# Side-chain swaps in a nanobody against a Pedobacter plug domain-containing protein

An aspartate sits in a loop of small residues, just ahead of two prolines, on the target studied here: a TonB-dependent receptor plug domain-containing protein from Pedobacter, possibly only one domain of it. The binder was a 113-residue nanobody (VHH). Every structure and binding effect was predicted by computer, not measured.

Target sequence: MKKLLQSFFVMLLIATSVLAQDKTVTGTVTDQTDGSPLPGVSVTIVGTKLGTQTDVNGKYSLRAPSGSTKLIFSFIGYTNKTVTINGTTLNVTLDSDNKQLSEVVVVGYGTQLRKDVTGSSSTFKRV

Starting binder: EVQLVESGGGVVQPGGSLRLSCVASRITSSLLVMAWYRQTPGNQRDWLATIISNGSTYYADSVKGRFTVSRDNAKNTVYLQMNSLRPEDTALYYCRDKRRNYWGQGTLVTVSS

This is the structural model for those sequences.
């Protein structure tokens, strides 16, 4: 009878390890405005340092530990997006940060107005 | 740090054509996603066209059929061919490296009627 109890213990140990498995989350990150893929987007699991980047086709693959709930998508010049993990495929769109672009233009008026680079007159404007 | 320089802007009559160039320098890796925008005074930059490294292209409805984006990887250059130009196409035209979020300084296009 001890051999049956030891065999049951081993099977129980095997069963518990199977329940604690990671899952792989994949998807594509695209620009909301033009629909193009976004390469080099940072994809990170919330509350961890675990993450990846999108490839040249805007695709990512990330092994998420058991209990992971959300991904953060971050890209320079774009608004960050946090998305709940609700499956193995998660496609995301990002929006350009228009506030950042507007601030650069405003900060540069008088010295760095980009519309003046190739022949526009210098103008003093208040925003 | 990458540097983008647009050229090819100028004055053209309505119905005319221009070809803009965007030359990238100081790059350490491929141009993956490049786009063209334009801006008129007092407005945000409007997206026009995007080209990715595999040659796929995307266009805003306002320019589809008149503008063509293309690239020459050997020269690290992206082009915007603009045909059937209209007075409302008058703007400062920018290229952007979307992977790195760098902008050129712009080239002025004036379509005088």
């Amino acid at each position: 009878m001890k051999k049956l109890l030891q065999s049951f213990f081993v099977m129980l140990l095997i069963a518990t390890s199977v329940l604690a498995q990671d899952k792989t989350v994949t998807g594509t990150v695209t620009d909301q405005t033009d629909g193009s893929p976004l390469p080099g987007v940072s994809v990170t699991i919330v509350g961890t340092k675990l993450g990846t980047q999108t490839d040249v086709n805007g695709k990512y693959s990330l092994r998420a530990p058991s209990g992971s709930t959300k991904l953060i998508f971050s890209f320079i010049g774009y608004t960050n997006k946090t998305v709940t993990i609700n499956g193995t495929t998660l496609n995301v769109t990002l929006d350009s940060d228009n506030k950042q672009l507007s601030e650069v233009v405003v900060v540069g008026y008088g010295t760095q107005l980009r519309k003046d680079v190739t022949g526009s007159s210098s103008t003093f404007k208040r925003v | 740090e990458v540097q983008l320089v647009e050229s090819g802007g100028g004055v053209v009559q309505p119905g005319g054509s221009l070809r803009l160039s965007c030359v990238a320098s100081r790059i350490t890796s491929s141009l993956l996603v490049m786009a063209w925008y334009r801006q008129t005074p007092g407005n945000q930059r409007d997206w026009l066209a995007t080209i990715i490294s595999n040659g796929s292209t995307y266009y805003a409805d306002s320019v589809k059929g008149r503008f063509t984006v293309s690239r020459d990887n050997a020269k690290n250059t992206v082009y915007l061919q603009m045909n059937s130009l209209r007075p409302e196409d008058t703007a400062l035209y920018y290229c952007r490296d979307k992977r790195r979020n760098y902008w050129g300084q712009g080239t002025l296009v004036t379509v005088s009627s």

Numbering runs sequentially along each chain, not by an antibody scheme. At the start, the binder's CDR1, CDR2, CDR3 and framework W47 met the target's T33–P39 loop, while CDR3 also reached the target's I76. Each variant was compared with the parent sequence, meaning the best design up to that point.

## R99T

The binder's R99, in CDR3, only grazed the target's P39, G40, Q53, F75 and I76. R99T yielded a binder predicted to grip about as firmly as the parent sequence, which stayed in place. In a shifted pose, threonine still brushed the target's P39, F75 and I76. The arginine's length and charge apparently added little in this setting.

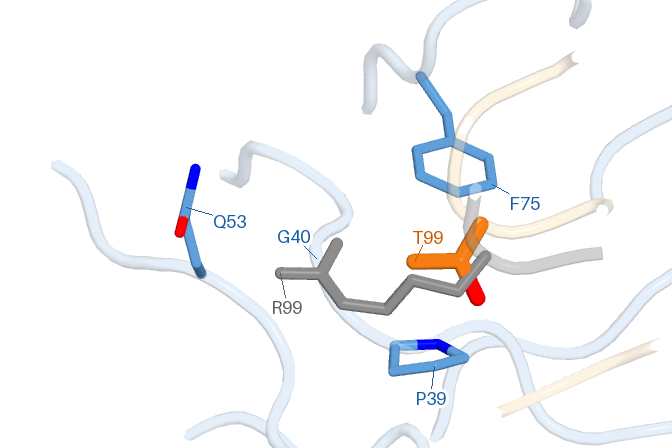
R99T beside target P39, G40, Q53 and F75, with the old side chain gray, the new one orange and target residues blue. These views use one predicted model apiece and draw its polar contacts as dashes; the text follows the consensus of the predictions, so the two can differ.

## T50V

In CDR2, the binder's T50 hydrogen-bonded to the target's D34. The T50V variant was no different from the parent sequence in predicted binding and was not kept. Valine resembles threonine in shape but has no hydroxyl, and in a different pose it packed against the target's P39. That nonpolar contact may have offset the lost bond.

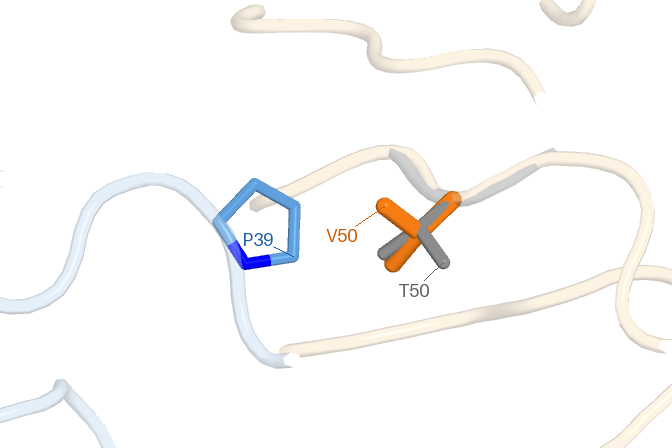
T50V near target P39, with the old binder laid onto the new pose.

## N101T

The binder's N101, in CDR3, rested against the target's I76. For N101T, we expected weaker binding than the parent sequence's, and the swap was dropped. The complex could not be modelled with confidence. Threonine branches close to the backbone and lacks asparagine's flat amide, so it may have fitted this surface poorly.

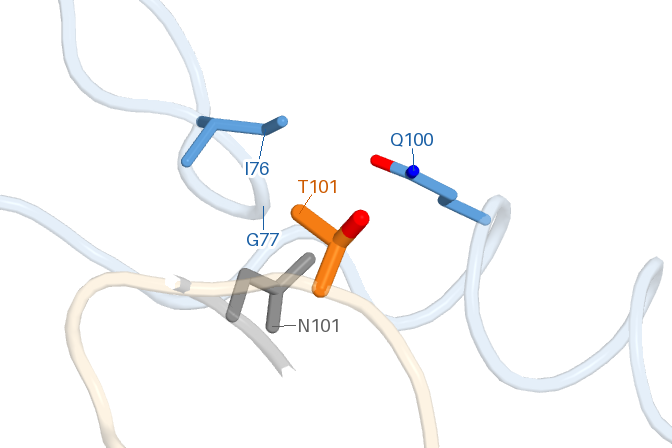
N101T laid onto the earlier pose, near target I76, G77 and Q100.

## Y58H

The binder's Y58, in CDR2, lay against the target's S36 and P37. With Y58H, predicted binding deteriorated, so tyrosine stayed. No reliable pose emerged. Aromatic rings pack well against proline, and the smaller, more polar histidine perhaps covered this stretch less well.

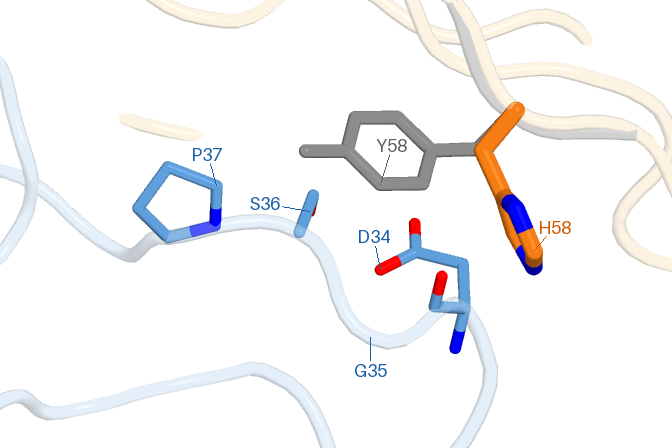
Y58H laid onto the earlier pose, near target D34, G35, S36 and P37.

## K98G

The binder's K98, in CDR3, formed salt bridges with the target's D31 and D34 and a hydrogen bond to its S36. K98G gave a binder predicted to hold on less firmly than the parent sequence, and it was set aside. Its placement was uncertain. Glycine presumably left the aspartates without a positive partner, and may also have loosened CDR3.

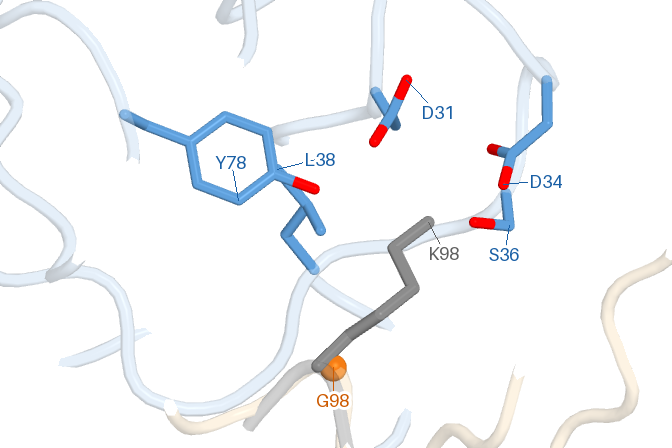
K98G laid onto the earlier pose, among target D31, D34, S36, L38 and Y78.

## S56E and K98A

The binder's S56, in CDR2, had no steady target contact, while its K98 engaged the target's D31, D34 and S36. This variant was a weaker predicted binder than the parent sequence and was discarded. It found no dependable pose. Losing the lysine plausibly mattered again, but adding glutamate near an acidic loop could also have hurt.

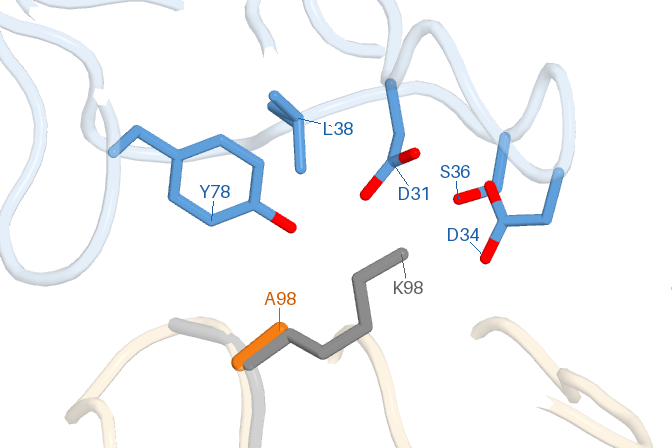
K98A laid onto the earlier pose, among target D31, D34, S36, L38 and Y78.

## I52Y and K98R

The binder's I52, in CDR2, packed against the target's P37, and its K98 paired with the target's aspartates. For these swaps together, we expected binding to fall below the parent sequence's, and neither was kept. The pose was unresolved. Arginine preserved the charge, but its broad tip may not have fitted where lysine's compact amine did. The bulky tyrosine could equally have been responsible.

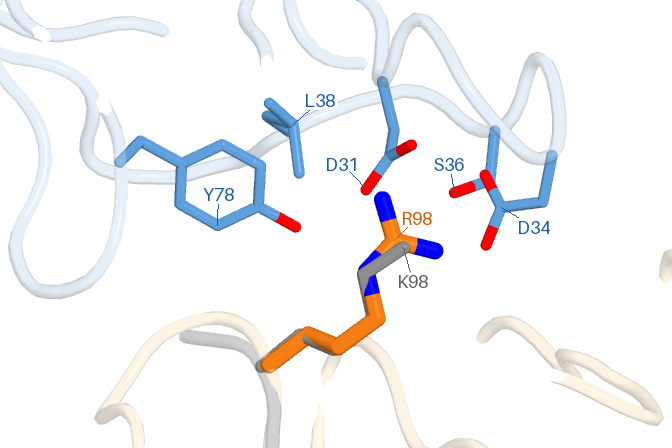
K98R laid onto the earlier pose, among target D31, D34, S36, L38 and Y78.

## I52H

This swap changed only the binder's I52, the neighbor of the target's P37. Predicted binding improved greatly, and I52H became the parent sequence.

Histidine kept the P37 contact, packed against the target's V56 and hydrogen-bonded to that residue's backbone. As the pose shifted, the binder's T50 gained packing on the target's D34, and the binder's Y58 on the target's G35. A compact ring with polar nitrogens probably suited this spot because it could both lie against nonpolar side chains and bond to exposed backbone, which isoleucine's side chain cannot do.

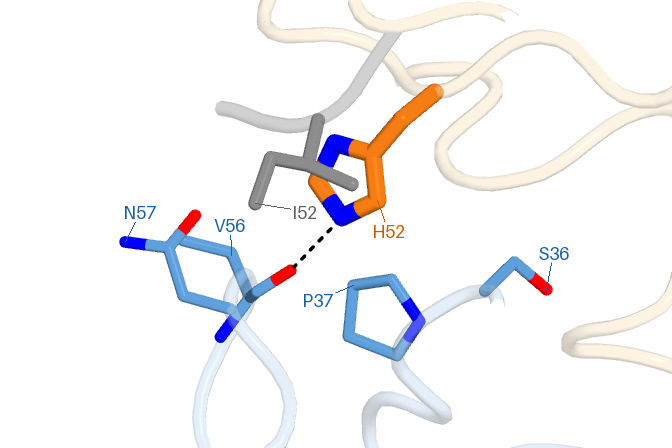
I52H beside target S36, P37, V56 and N57.

## L32Y and R99K

In the new parent sequence, L32 of CDR1 packed against the target's P39 and V56, and R99 against the target's P39 and G40. The swaps yielded a binder with a weaker predicted grip and were not carried forward. The pose moved: tyrosine kept leucine's partners, but lysine only skimmed the target's P39, F75 and I76. Looser packing there or crowding by the tyrosine could explain the decline.

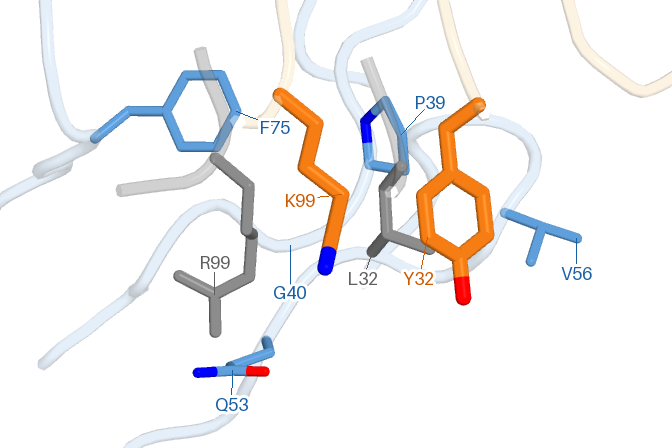
L32Y and R99K near target P39, G40, Q53, V56 and F75.

## S29F

The binder's S29, in CDR1, made no lasting contact with the target. The S29F variant was a stronger predicted binder than the parent sequence and replaced it. The pose shifted, yet phenylalanine made no lasting contact either. The contacts did not explain the gain, though an effect on the shape of CDR1 was possible.

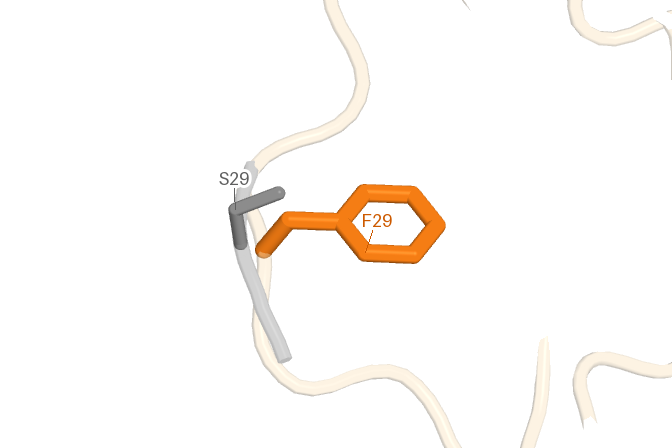
S29F, with the old binder laid onto the new pose and no target residue close enough to draw.

## N101S

The binder's N101 now lay against both I76 and G77 of the target. For N101S, we expected far weaker binding than the parent sequence's, so asparagine remained. No trustworthy pose was found. Serine is polar but shorter, which suggested, as threonine had, that polarity alone could not replace asparagine's shape.

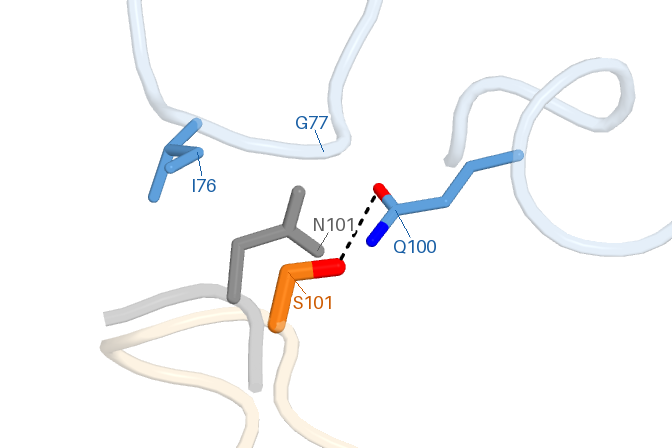
N101S near target I76, G77 and Q100.

## R96G and Y102E

In CDR3, the binder's R96 hydrogen-bonded to the target's S96, while the binder's Y102 had no stable contact. With both swaps, predicted binding deteriorated sharply, and the pair was rejected. The binder could not be placed confidently. Glycine removed the bonding side chain and glutamate added negative charge, and either might have unsettled CDR3.

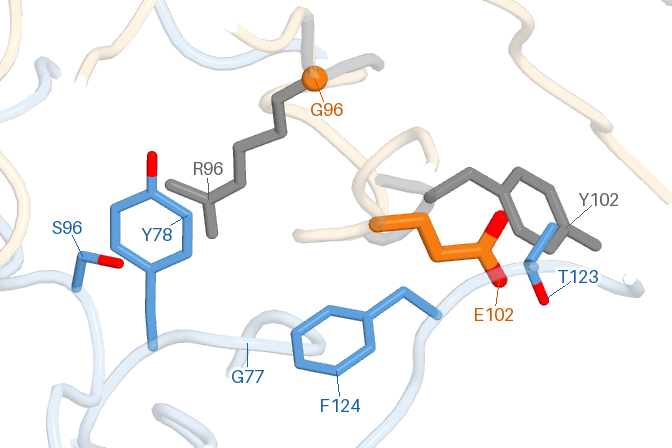
R96G and Y102E laid onto the earlier pose, near target G77, Y78, S96, T123 and F124.

## S53I and R96Y

The binder's S53, in CDR2, had no steady partner, and its R96 bonded to the target's S96. These swaps gave a binder predicted to grip less firmly than the parent sequence, and they were dropped.

Isoleucine reached the target's V56, but tyrosine found no steady contact. In the shifted pose, the binder's H52 bonded to the backbone of the target's P37 instead of V56. The binder's L32 came off the target's P39, and its R99 came off the target's G40. These losses seemed to outweigh the new packing, though neither swap could be singled out.

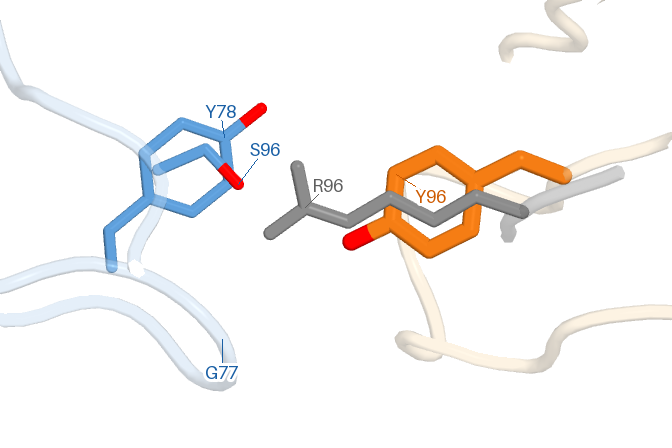
R96Y near target G77, Y78 and S96.

## N101I

Here the binder's N101, which sat on the target's I76 and G77, became nonpolar. The N101I variant was a much weaker predicted binder than the parent sequence and was not kept.

Isoleucine packed against the target's I76 and L101 but left G77. The pose shifted, and the binder's K98 gained packing on the target's D31. However, the binder's L32, R45 and R96 lost their contacts with the target's P39, L101 and S96, respectively. As with threonine and serine, the likely problem was losing the fit of asparagine's amide, which extra hydrophobic surface did not replace.

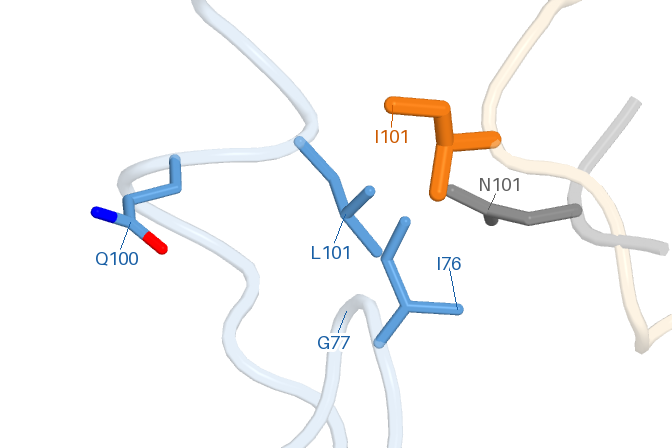
N101I near target I76, G77, Q100 and L101.

## R96W and Y102N

These swaps replaced the binder's R96, bonded to the target's S96, and its Y102, which had no steady contact. We expected binding far below the parent sequence's, and both were discarded. The pose remained uncertain. Every variant lacking R96 had fared worse, hinting that its long, hydrogen-bonding side chain mattered, but each also carried a second swap.

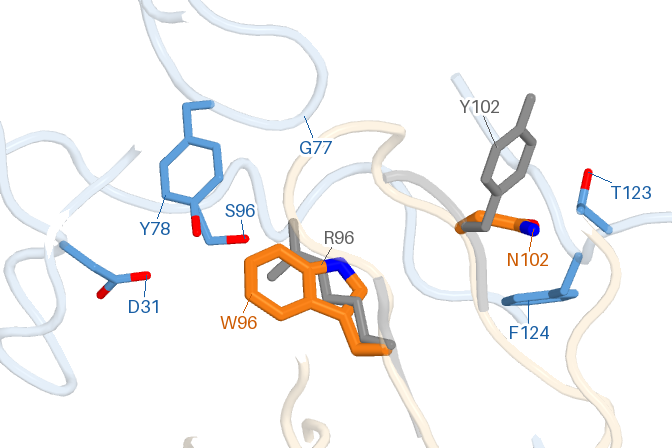
R96W and Y102N laid onto the earlier pose, near target D31, G77, Y78, S96, T123 and F124.

## S53V and Y102S

Neither the binder's S53 nor its Y102 touched the target consistently. With this pair, predicted binding improved, and the variant became the parent sequence. Valine just brushed the target's V56, the new serine had no steady partner, and the shifted pose lost the contact between the binder's R45 and the target's L101. These small changes did not account for the gain, and neither swap could be credited alone.

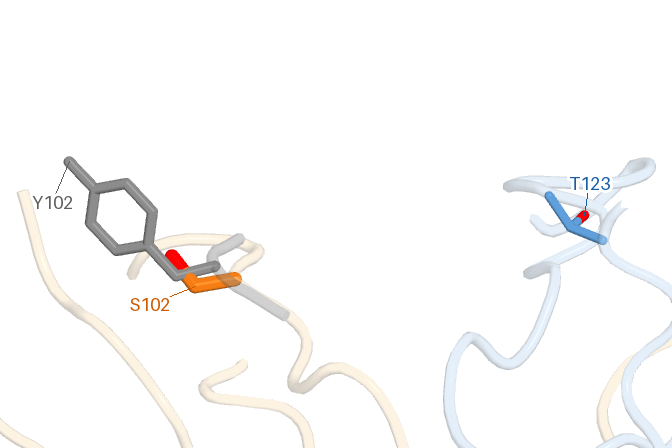
Y102S near target T123.

## S30R and N54S

The binder's S30, in CDR1, had no lasting contact, and its N54, in CDR2, grazed the target's N57. The swaps yielded a binder with a weaker predicted hold than the parent sequence's and were left behind. Neither new residue engaged the target steadily, and in the shifted pose the binder's H52 lost its packing on the target's V56. The harm may therefore have been indirect.

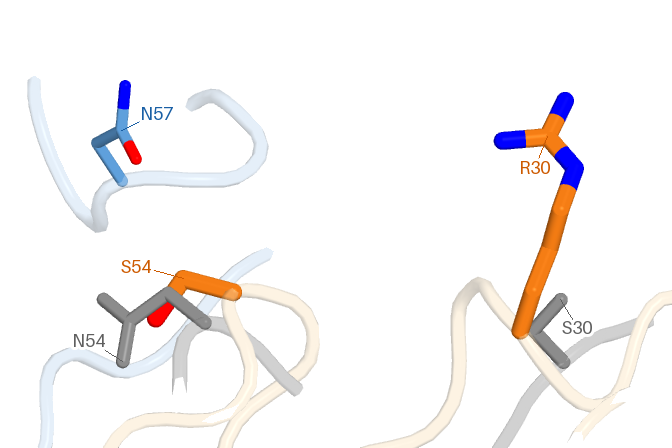
S30R and N54S, shown with target N57.

## H52L and V53S

The binder's H52 packed against the target's P37 and V56 and bonded to the V56 backbone, while the binder's V53 lightly touched V56. This variant was a far weaker predicted binder than the parent sequence, which was retained.

Leucine kept only the target's P37, and serine had no steady contact. The pose shifted: the binder's W47 gained a hydrogen bond to the target's D34, its Y58 gained packing on P37, and its T50 packed on the target's S36 instead of D34. Losing histidine was the likelier cause, given the earlier result for I52H alone, although V53S may have contributed.

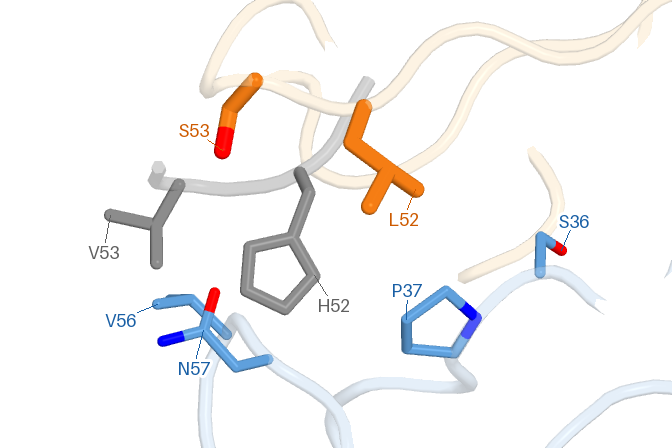
H52L and V53S beside target S36, P37, V56 and N57.

## The resulting design

The best design carried S29F, I52H, S53V and Y102S. Its predicted binding was far stronger than the starting binder's, and its interface was modelled with confidence.

Final binder: EVQLVESGGGVVQPGGSLRLSCVASRITFSLLVMAWYRQTPGNQRDWLATIHVNGSTYYADSVKGRFTVSRDNAKNTVYLQMNSLRPEDTALYYCRDKRRNSWGQGTLVTVSS

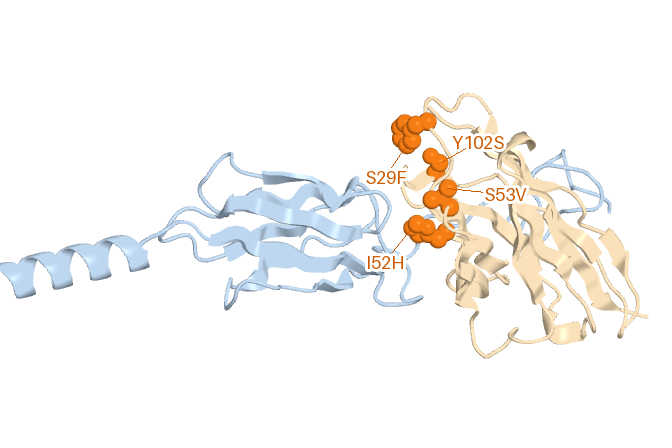
The whole final complex, with the target pale blue, the binder pale orange and side chains that differ from the start as orange spheres.

## What this target wants from a binder

The predictions favor lysine at binder position 98, facing the target's D31, D34 and S36, and histidine at 52, packing on the target's P37 and V56 with a backbone hydrogen bond. They favor asparagine at binder position 101 against the target's I76 and G77, and tyrosine at 58 along the target's G35 and S36. Arginine at binder position 96, bonded to the target's S96, also looks preferred, though it was never changed alone.

Around these, the models place the binder's nonpolar L32 and V33 on the target's P39, W47 on T33 and D34, and L92 on V106. Binder positions 50 and 99 tolerated valine and threonine, respectively, in the starting design. The binder's F29, and V53 with S102, were favored for reasons the contacts left unclear.

The predictions argue against removing the charge at binder position 98, putting aliphatic side chains at 52, exchanging Y58 for histidine, or replacing N101 with a small hydroxyl or branched nonpolar residue. They also caution against accepting new packing at the cost of established contacts.